A nanobody against zebrafish cystatin 14b

Our target was cystatin 14b, tandem duplicate 2, from the zebrafish Danio rerio, a member of a family known for inhibiting cysteine proteases.

Target sequence: MSEAKAGAWSNEAPVTLEVLKICLQVKETIQAKIPVNCDDFIPHTFRSQLVAGTNYLVKVFIAGDECAHVWIFQDLPCNGGKLTVPDVQFPKKFDDPLNLPKK

Starting nanobody: QVQLVESGGGLVQVGGSLRLSCVVSGSIPDNYIIGWYRQAPGKRREMVADITLLDIAIYAGSVKGRFTISRDNAKKTSYLQMNNVKPEDTGVYYCRLLQYTDYWGQGTQVTVSS

A model of the two together, with the target as the first chain:
Amino acid sequence: MSEAKAGAWSNEAPVTLEVLKICLQVKETIQAKIPVNCDDFIPHTFRSQLVAGTNYLVKVFIAGDECAHVWIFQDLPCNGGKLTVPDVQFPKKFDDPLNLPKK
Amino acid sequence: QVQLVESGGGLVQVGGSLRLSCVVSGSIPDNYIIGWYRQAPGKRREMVADITLLDIAIYAGSVKGRFTISRDNAKKTSYLQMNNVKPEDTGVYYCRLLQYTDYWGQGTQVTVSS
């Protein structure tokens, strides 16, 4: 059992300024994966996991009563700290838990 | 350690107003989200209003324009001003605080009478 390389996922916590900046850098990529007009784009809470880089799972308020659960990967600094968006789940309710991404 | 105490619930007439308060006690840094949820009998608990760390208010569609959430960090208190209440607003209202862990109040009953 390999315990040494992947960190545990954090508990859900309020979006910080740093996480907000990350979300804004990939905002257009996230919105392109949402099939409705996004009246709002408000990152609310997140979870993170240290891997070779950092995984972020972010709850983003979009419109009406609907949120998106967004998976963002930030690569290591030696790979330029590049951001990618492997998954966007929409629609989600505001109080739906941030579930860990499947594979 | 951290406790949430709701107050202000009770009976209110349709079209009337009610103000709920949630006082946060205990030693806790100010970097938390605070919001209000409600649950009617036999229904799923739903978000009513929430304030992000950047002081942006979020409202459920069913209450937007009628309810106002605010917070006073000096008093460690969140307020939910409920205006033009409807029978559908009847339920138990819970204060929720999120920092590193979820904290919930015990709830306060709001009953809208016709």
């Amino acid at each position: 059992m390999s315990e040494a390389k992947a960190g545990a996922w954090s508990n859900e916590a309020p979006v910080t300024l740093e996480v907000l900046k990350i979300c804004l850098q990939v905002k257009e990529t996230i919105q392109a994966k949402i099939p409705v007009n996004c009246d709002d784009f408000i990152p609310h809470t997140f979870r993170s996991q240290l891997v070779a880089g950092t995984n972020y799972l972010v709850k983003v308020f979009i419109a009406g009563d609907e949120c998106a659960h967004v998976w963002i990967f930030q690569d290591l600094p030696c790979n330029g700290g590049k951001l990618t968006v492997p998954d966007v789940q929409f629609p989600k309710k505001f109080d739906d838990p941030l579930n860990l991404p499947k594979k | 350690q951290v406790q949430l105490v709701e107050s202000g619930g009770g009976l209110v007439q349709v079209g009337g107003s009610l103000r709920l308060s949630c006082v946060v006690s205990g030693s806790i840094p100010d970097n938390y989200i605070i919001g209000w949820y409600r649950q009617a009998p036999g229904k799923r608990r739903e978000m009513v209003a929430d304030i992000t760390l950047l002081d942006i208010a979020i409202y459920a569609g069913s209450v937007k324009g009628r309810f106002t959430i605010s917070r006073d960090n000096a008093k460690k208190t969140s307020y939910l001003q409920m205006n033009n209440v409807k029978p559908e607003d009847t339920g138990v209202y819970y204060c929720r605080l999120l920092q590193y862990t979820d904290y919930w109040g015990q709830g306060t009953q709001v009953t809208v009478s016709s």

The site combined strand residues Ile42, His44 and Phe61 with loop residues Ala13, Pro14, Asp65 and Phe94, beside a helix carrying Leu17 and Leu20. It was a largely nonpolar surface with a histidine in its midst. Numbering runs sequentially along each chain, without an antibody scheme.

Every structure and binding outcome here was computed, and none was measured. Each design was built on and compared with the baseline, the best design so far. Substitutions always refer to the nanobody.

1. We begin with Y32S/I58S. In CDR1, Tyr32 only grazed the target's Pro14, while Ile58 in CDR2 packed against the target's Ile42, His44, Phe61 and Phe94. This design was predicted to bind much more weakly, and no reliable complex emerged. A small, polar serine probably could not cover that greasy patch, though the loss of Tyr32 may also have mattered.

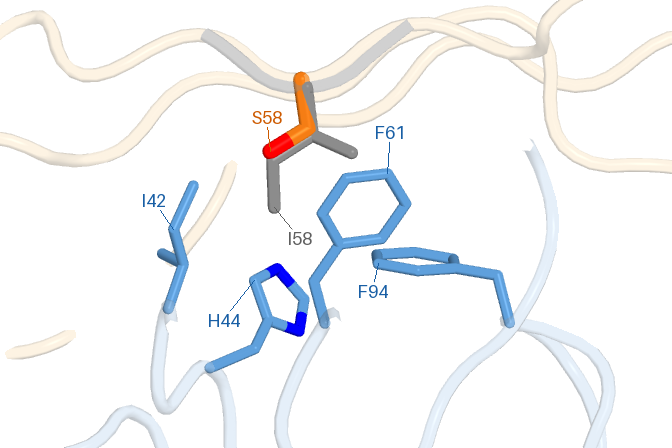
I58S laid onto the baseline pose near the target's Ile42, His44, Phe61 and Phe94, with the old side chain gray, the new one orange and target residues blue. Each close-up shows one of several predicted models, with close polar atoms joined by dashes; the text goes by what most predictions agree on, which may be fewer bonds.

2. In N31S/Y59W, both original residues lay at the margins: Asn31 brushed the target's Pro14, and Tyr59 its Phe61, Gly64 and Asp65. The pair was predicted to bind more weakly, with its placement uncertain. Such faint contacts did little to explain the loss.

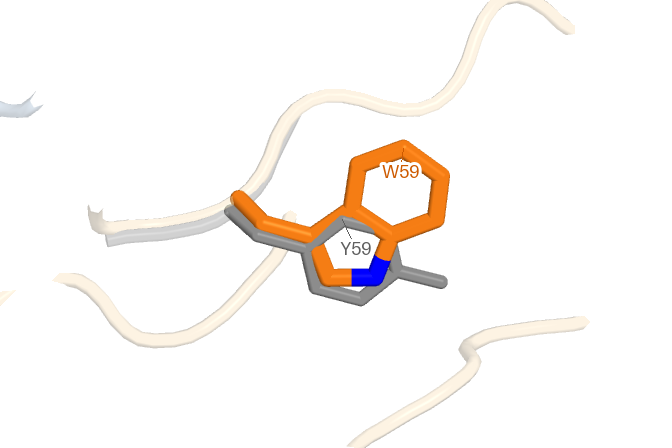
Y59W, with no target residue close enough to be drawn.

3. Y32I/I58T returned to the tyrosine beside the target's Pro14 and the isoleucine on its Ile42, His44, Phe61 and Phe94. Predicted binding was much weaker, and the nanobody found no settled position. Threonine is branched like isoleucine, but it is shorter and carries a hydroxyl, which may have suited the nonpolar patch poorly. Again, position 32 could share the blame.

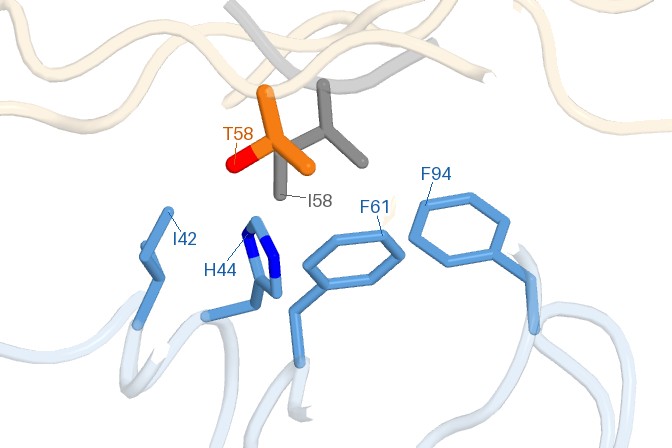
I58T beside the target's Ile42, His44, Phe61 and Phe94.

4. Next came I33D/D50N. Ile33 of CDR1 rested on the target's Pro14 and His44, while Asp50 of CDR2 hydrogen-bonded to His44 and packed against it and Phe94. The design was predicted to bind far more weakly and gave no trustworthy pose. Removing one carboxylate from beside the histidine and adding another at a nonpolar contact could each have been costly.

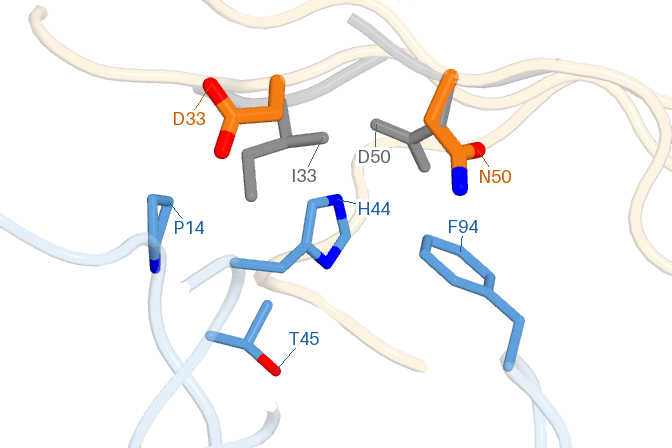
I33D/D50N laid onto the baseline pose, with the target's Pro14, His44, Thr45 and Phe94.

5. I33K/L54F changed the isoleucine on the target's Pro14 and His44, along with a CDR2 leucine that just reached its Leu20. Here the prediction was for much weaker binding, with no dependable model of the interface. A charge at position 33, this time positive, may have spoiled the packing, or the aromatic ring at 54 may have been too bulky.

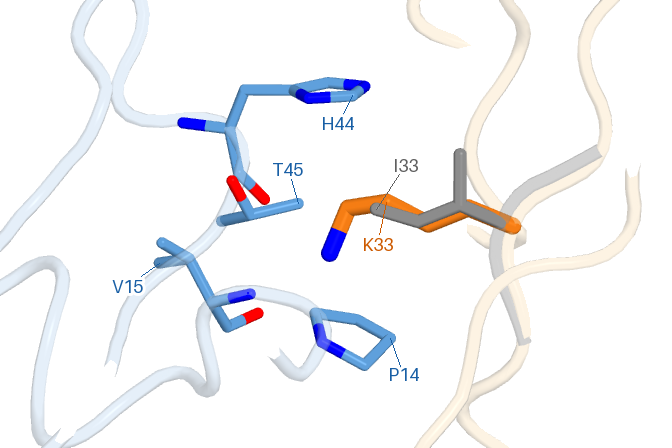
I33K laid onto the baseline pose, near the target's Pro14, Val15, His44 and Thr45.

6. L53P/L54Y replaced neighboring CDR2 leucines, the first lying against the target's Pro14 and the second skimming its Leu20. This nanobody was predicted to bind much more weakly and could not be placed with any certainty. Proline restricts the backbone and may have distorted the loop, while tyrosine again put a large ring at 54.

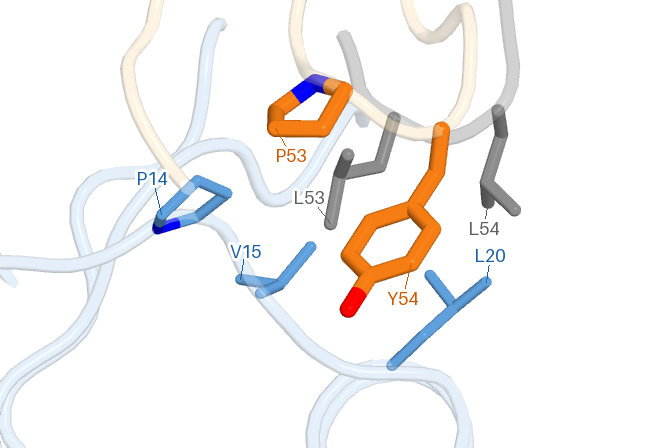
L53P/L54Y with the target's Pro14, Val15 and Leu20.

7. D50T/L53F altered the aspartate that bonded to the target's His44 and touched its Phe94, plus the leucine on its Pro14. Weaker binding was predicted, and the geometry remained unresolved. Threonine lacks the charge and reach of aspartate, so it may have lost the hydrogen bond, although the larger residue at 53 was another possible cause.

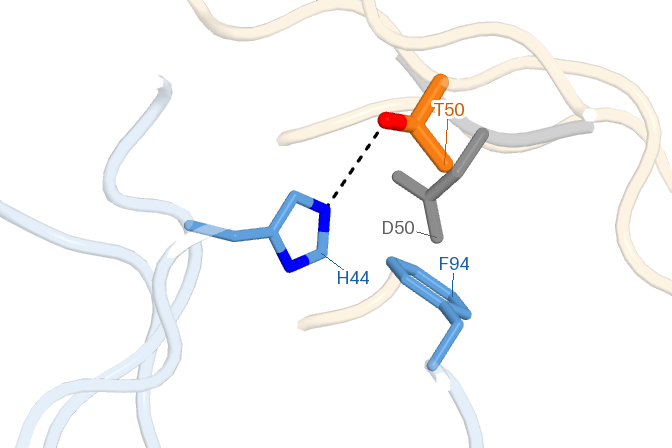
D50T next to the target's His44 and Phe94.

8. With L54V/I56L, the residues in question were the leucine near the target's Leu20 and Ile56, which packed on its Ile42. The design was predicted to bind about as tightly as the baseline, which stayed in place. Val54 now met the target's Leu17, Leu56 kept the Ile42 contact, and the nanobody's Asn31 gained a hydrogen bond to the backbone of the target's Pro14. Both positions apparently tolerated a similar aliphatic side chain, but the added contacts brought no clear benefit.

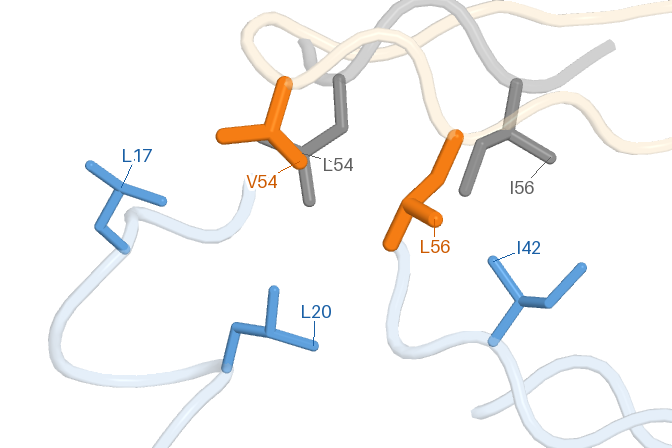
L54V/I56L with the target's Leu17, Leu20 and Ile42.

9. I33A/L98E involved Ile33, on the target's Pro14 and His44, and Leu98 of CDR3, on its Ala13. The predicted binding dropped sharply, leaving no credible arrangement of the two proteins. Alanine probably left a gap, and glutamate may have been unwelcome against a nonpolar stretch of loop that also lies next to the target's acidic Glu12.

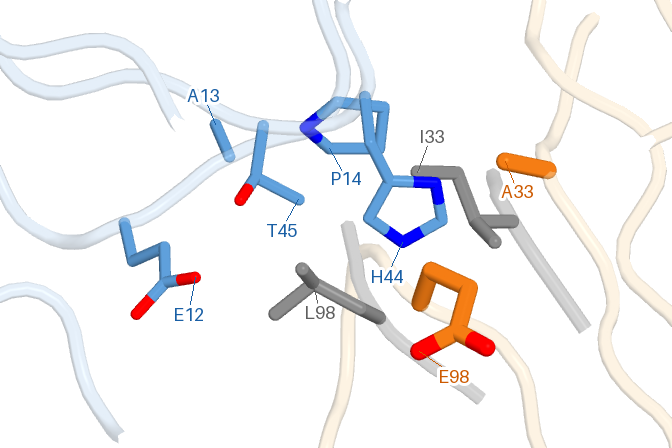
I33A/L98E with the target's Glu12, Ala13, Pro14, His44 and Thr45.

10. I33V/L54I again changed the isoleucine on the target's Pro14 and His44 and the leucine bordering its Leu20. Predicted binding was essentially unchanged, so the pair was not kept. Val33 held on to Pro14 but no longer packed on His44, and Ile54 lightly touched Leu17 and Leu20. The nanobody's Lys64 also formed a salt bridge with the target's Asp40. A branched, nonpolar residue seemed adequate at 33, though the new bridge could have masked a small cost.

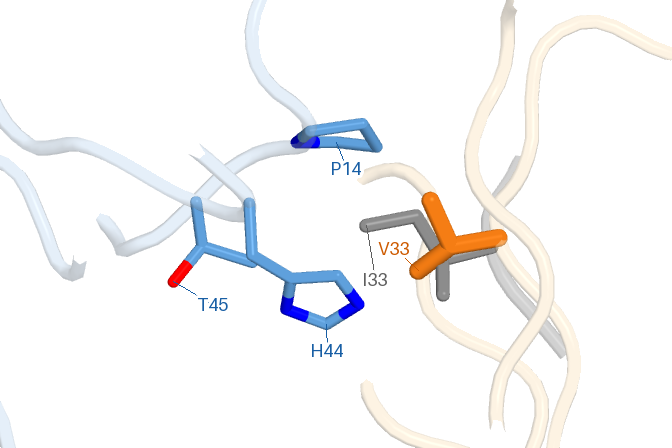
I33V near the target's Pro14, His44 and Thr45.

11. Y32Q/I58F revisited Tyr32, at the edge of the target's Pro14, and Ile58, against its Ile42, His44, Phe61 and Phe94. The result was predicted to bind far more weakly, without a well-defined complex. Phenylalanine is hydrophobic, so if position 58 was responsible, shape mattered as well as greasiness. Yet Tyr32 had been replaced in every design that changed Ile58 up to this point.

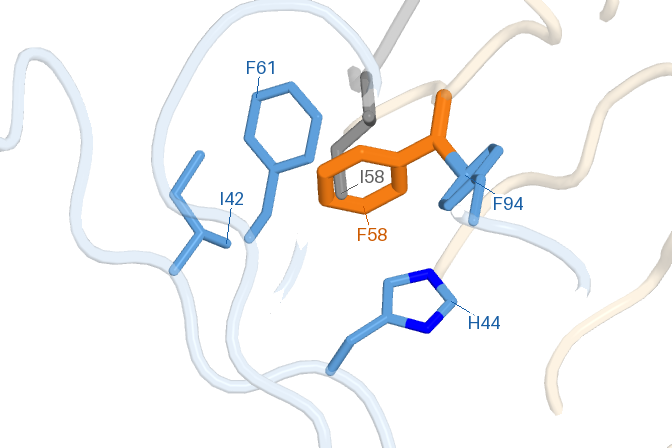
I58F among the target's Ile42, His44, Phe61 and Phe94.

12. Y32N/I56P exchanged that same lightly engaged tyrosine and the isoleucine packed on the target's Ile42. Much weaker binding was predicted, and no convincing pose was found. Since leucine had been tolerated at 56, proline may have disturbed the CDR2 backbone. Alternatively, Tyr32 may have supported the shape of CDR1, which would fit the losses that accompanied each of its replacements.

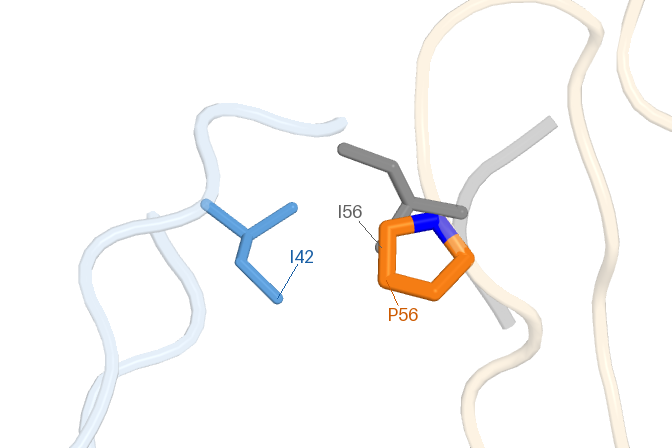
I56P beside the target's Ile42.

13. In I33W/D50W, tryptophans took over from both residues flanking the target's His44: Ile33, which also touched Pro14, and Asp50, which supplied the hydrogen bond and touched Phe94. This design was predicted to bind much more weakly, and its orientation was undetermined. The large rings likely crowded the histidine while removing its acidic partner.

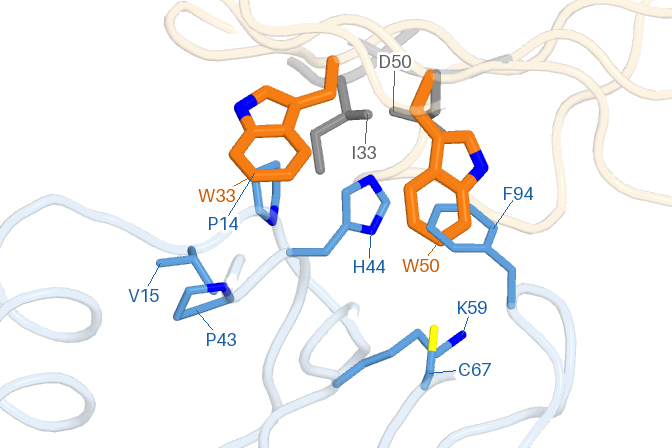
I33W/D50W laid onto the baseline pose, with target residues including Pro14, Pro43, His44 and Phe94.

14. I56L/I58Y changed the isoleucines that shared the target's Ile42, with Ile58 also contacting His44, Phe61 and Phe94. The prediction was for far weaker binding, with no reliable binding mode. Because I56L had been tolerated in design 8 and Tyr32 was intact, suspicion fell mainly on Tyr58. Its ring was probably too large for the space that isoleucine filled.

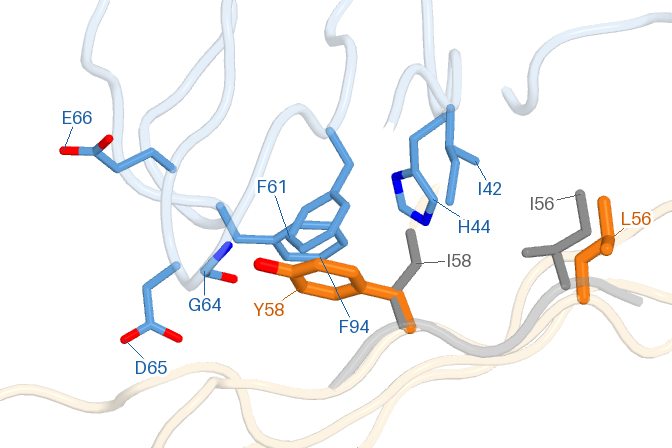
I56L/I58Y laid onto the baseline pose, with target residues including Ile42, His44, Phe61 and Phe94.

15. T52M/A57T changed CDR2 at Thr52, which only brushed the target's Ile42 and His44, and at Ala57, which had no consistent contact. The design was predicted to bind much more tightly and became the baseline. Met52 packed on His44, and Thr57 lightly touched Ile42. Elsewhere, the nanobody's Asn31 hydrogen-bonded to the backbone of the target's Val15 and its Leu53 packed on the target's Leu17, while its Asp50 lost contact with Phe94. Methionine's long, flexible side chain may have filled space that threonine could not reach, but neither substitution was tested alone.

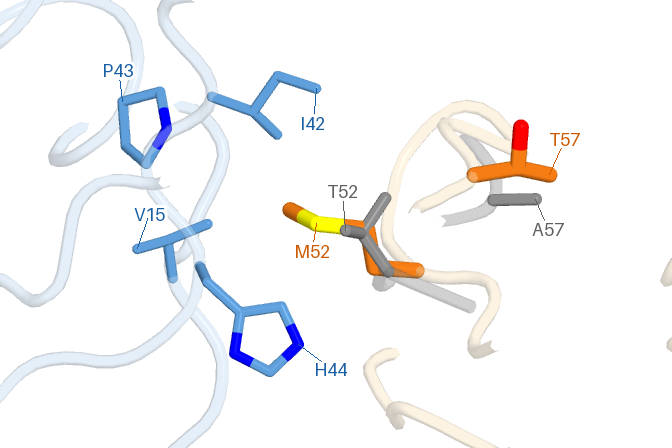
T52M/A57T with the target's Val15, Ile42, Pro43 and His44.

16. On that background, I28L/Y100D replaced Ile28 in CDR1 and Tyr100 in CDR3, neither of which steadily touched the target. This version was predicted to bind more tightly, and it became the baseline in turn. Neither new residue made a lasting contact, so the interface did not explain the gain. An indirect effect on loop shape or charge was possible.

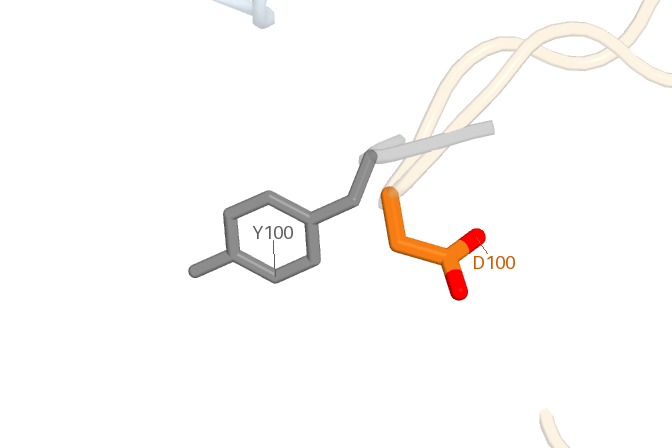
Y100D, with no target residue near enough to be drawn.

17. I58G/L98I changed Ile58, still on the target's Ile42, His44, Phe61 and Phe94, and Leu98, which now rested on its Ala13 and Pro14. The design was predicted to bind much more weakly and was set aside. Gly58 barely reached Ile42, and the backbone hydrogen bond from the nanobody's Gly61 to the target's Asp65 disappeared. Ile98 packed on the target's Pro14 and Thr45. Emptying the patch at 58 was the likelier cause, since position 98 retained nonpolar contacts.

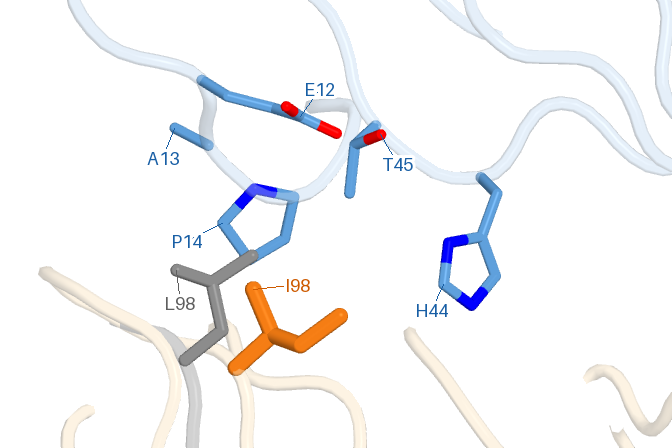
L98I with the target's Glu12, Ala13, Pro14, His44 and Thr45.

The best overall was design 16, carrying I28L/T52M/A57T/Y100D. It was predicted to bind much more tightly than the starting nanobody, with a well-defined modelled interface.

Final nanobody: QVQLVESGGGLVQVGGSLRLSCVVSGSLPDNYIIGWYRQAPGKRREMVADIMLLDITIYAGSVKGRFTISRDNAKKTSYLQMNNVKPEDTGVYYCRLLQDTDYWGQGTQVTVSS

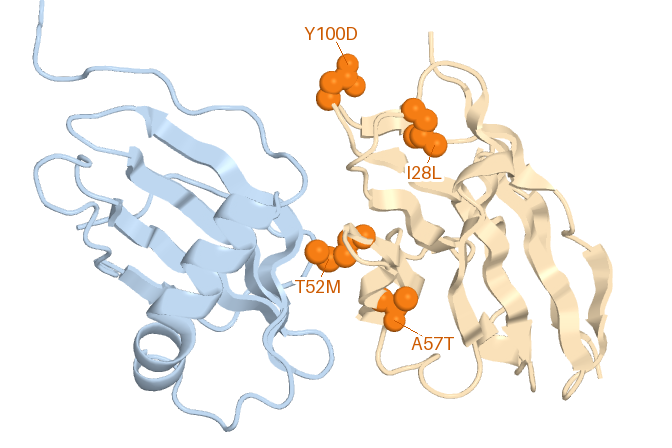
The final complex, with the target pale blue, the nanobody pale orange and side chains that differ from the start as orange spheres.

So what did this target want? With the caution that substitutions always came in pairs, the predictions favored close aliphatic packing around its His44 and the neighboring nonpolar surface. On the nanobody, that meant isoleucine at 58 against the target's Ile42, His44, Phe61 and Phe94, and isoleucine or valine at 33 against its Pro14. The target's His44 was best served by a hydrogen-bonding Asp50 and by Met52, which arrived with Thr57.

Around that center, the predictions favored the nanobody's Leu53 on the target's Thr16 and Leu17, leucine, valine or isoleucine at 54 near that helix, and isoleucine or leucine at 56 on Ile42. The nanobody's Leu98 covered Ala13 and Pro14, and its framework Met47 met Phe94. Hydrogen bonds from its Asn31 and Gly61, to the target's Val15 backbone and Asp65 respectively, completed the interface. Leu28 and Asp100 were favored as a pair, for reasons that remained unclear.

The predictions argued against small, polar or aromatic residues at 58, charged, tiny or bulky residues at 33, and replacing Asp50. Prolines at 53 or 56, aromatic rings at 53 or 54, glutamate at 98, N31S/Y59W and changes to Tyr32 also appeared only in designs predicted to bind more weakly.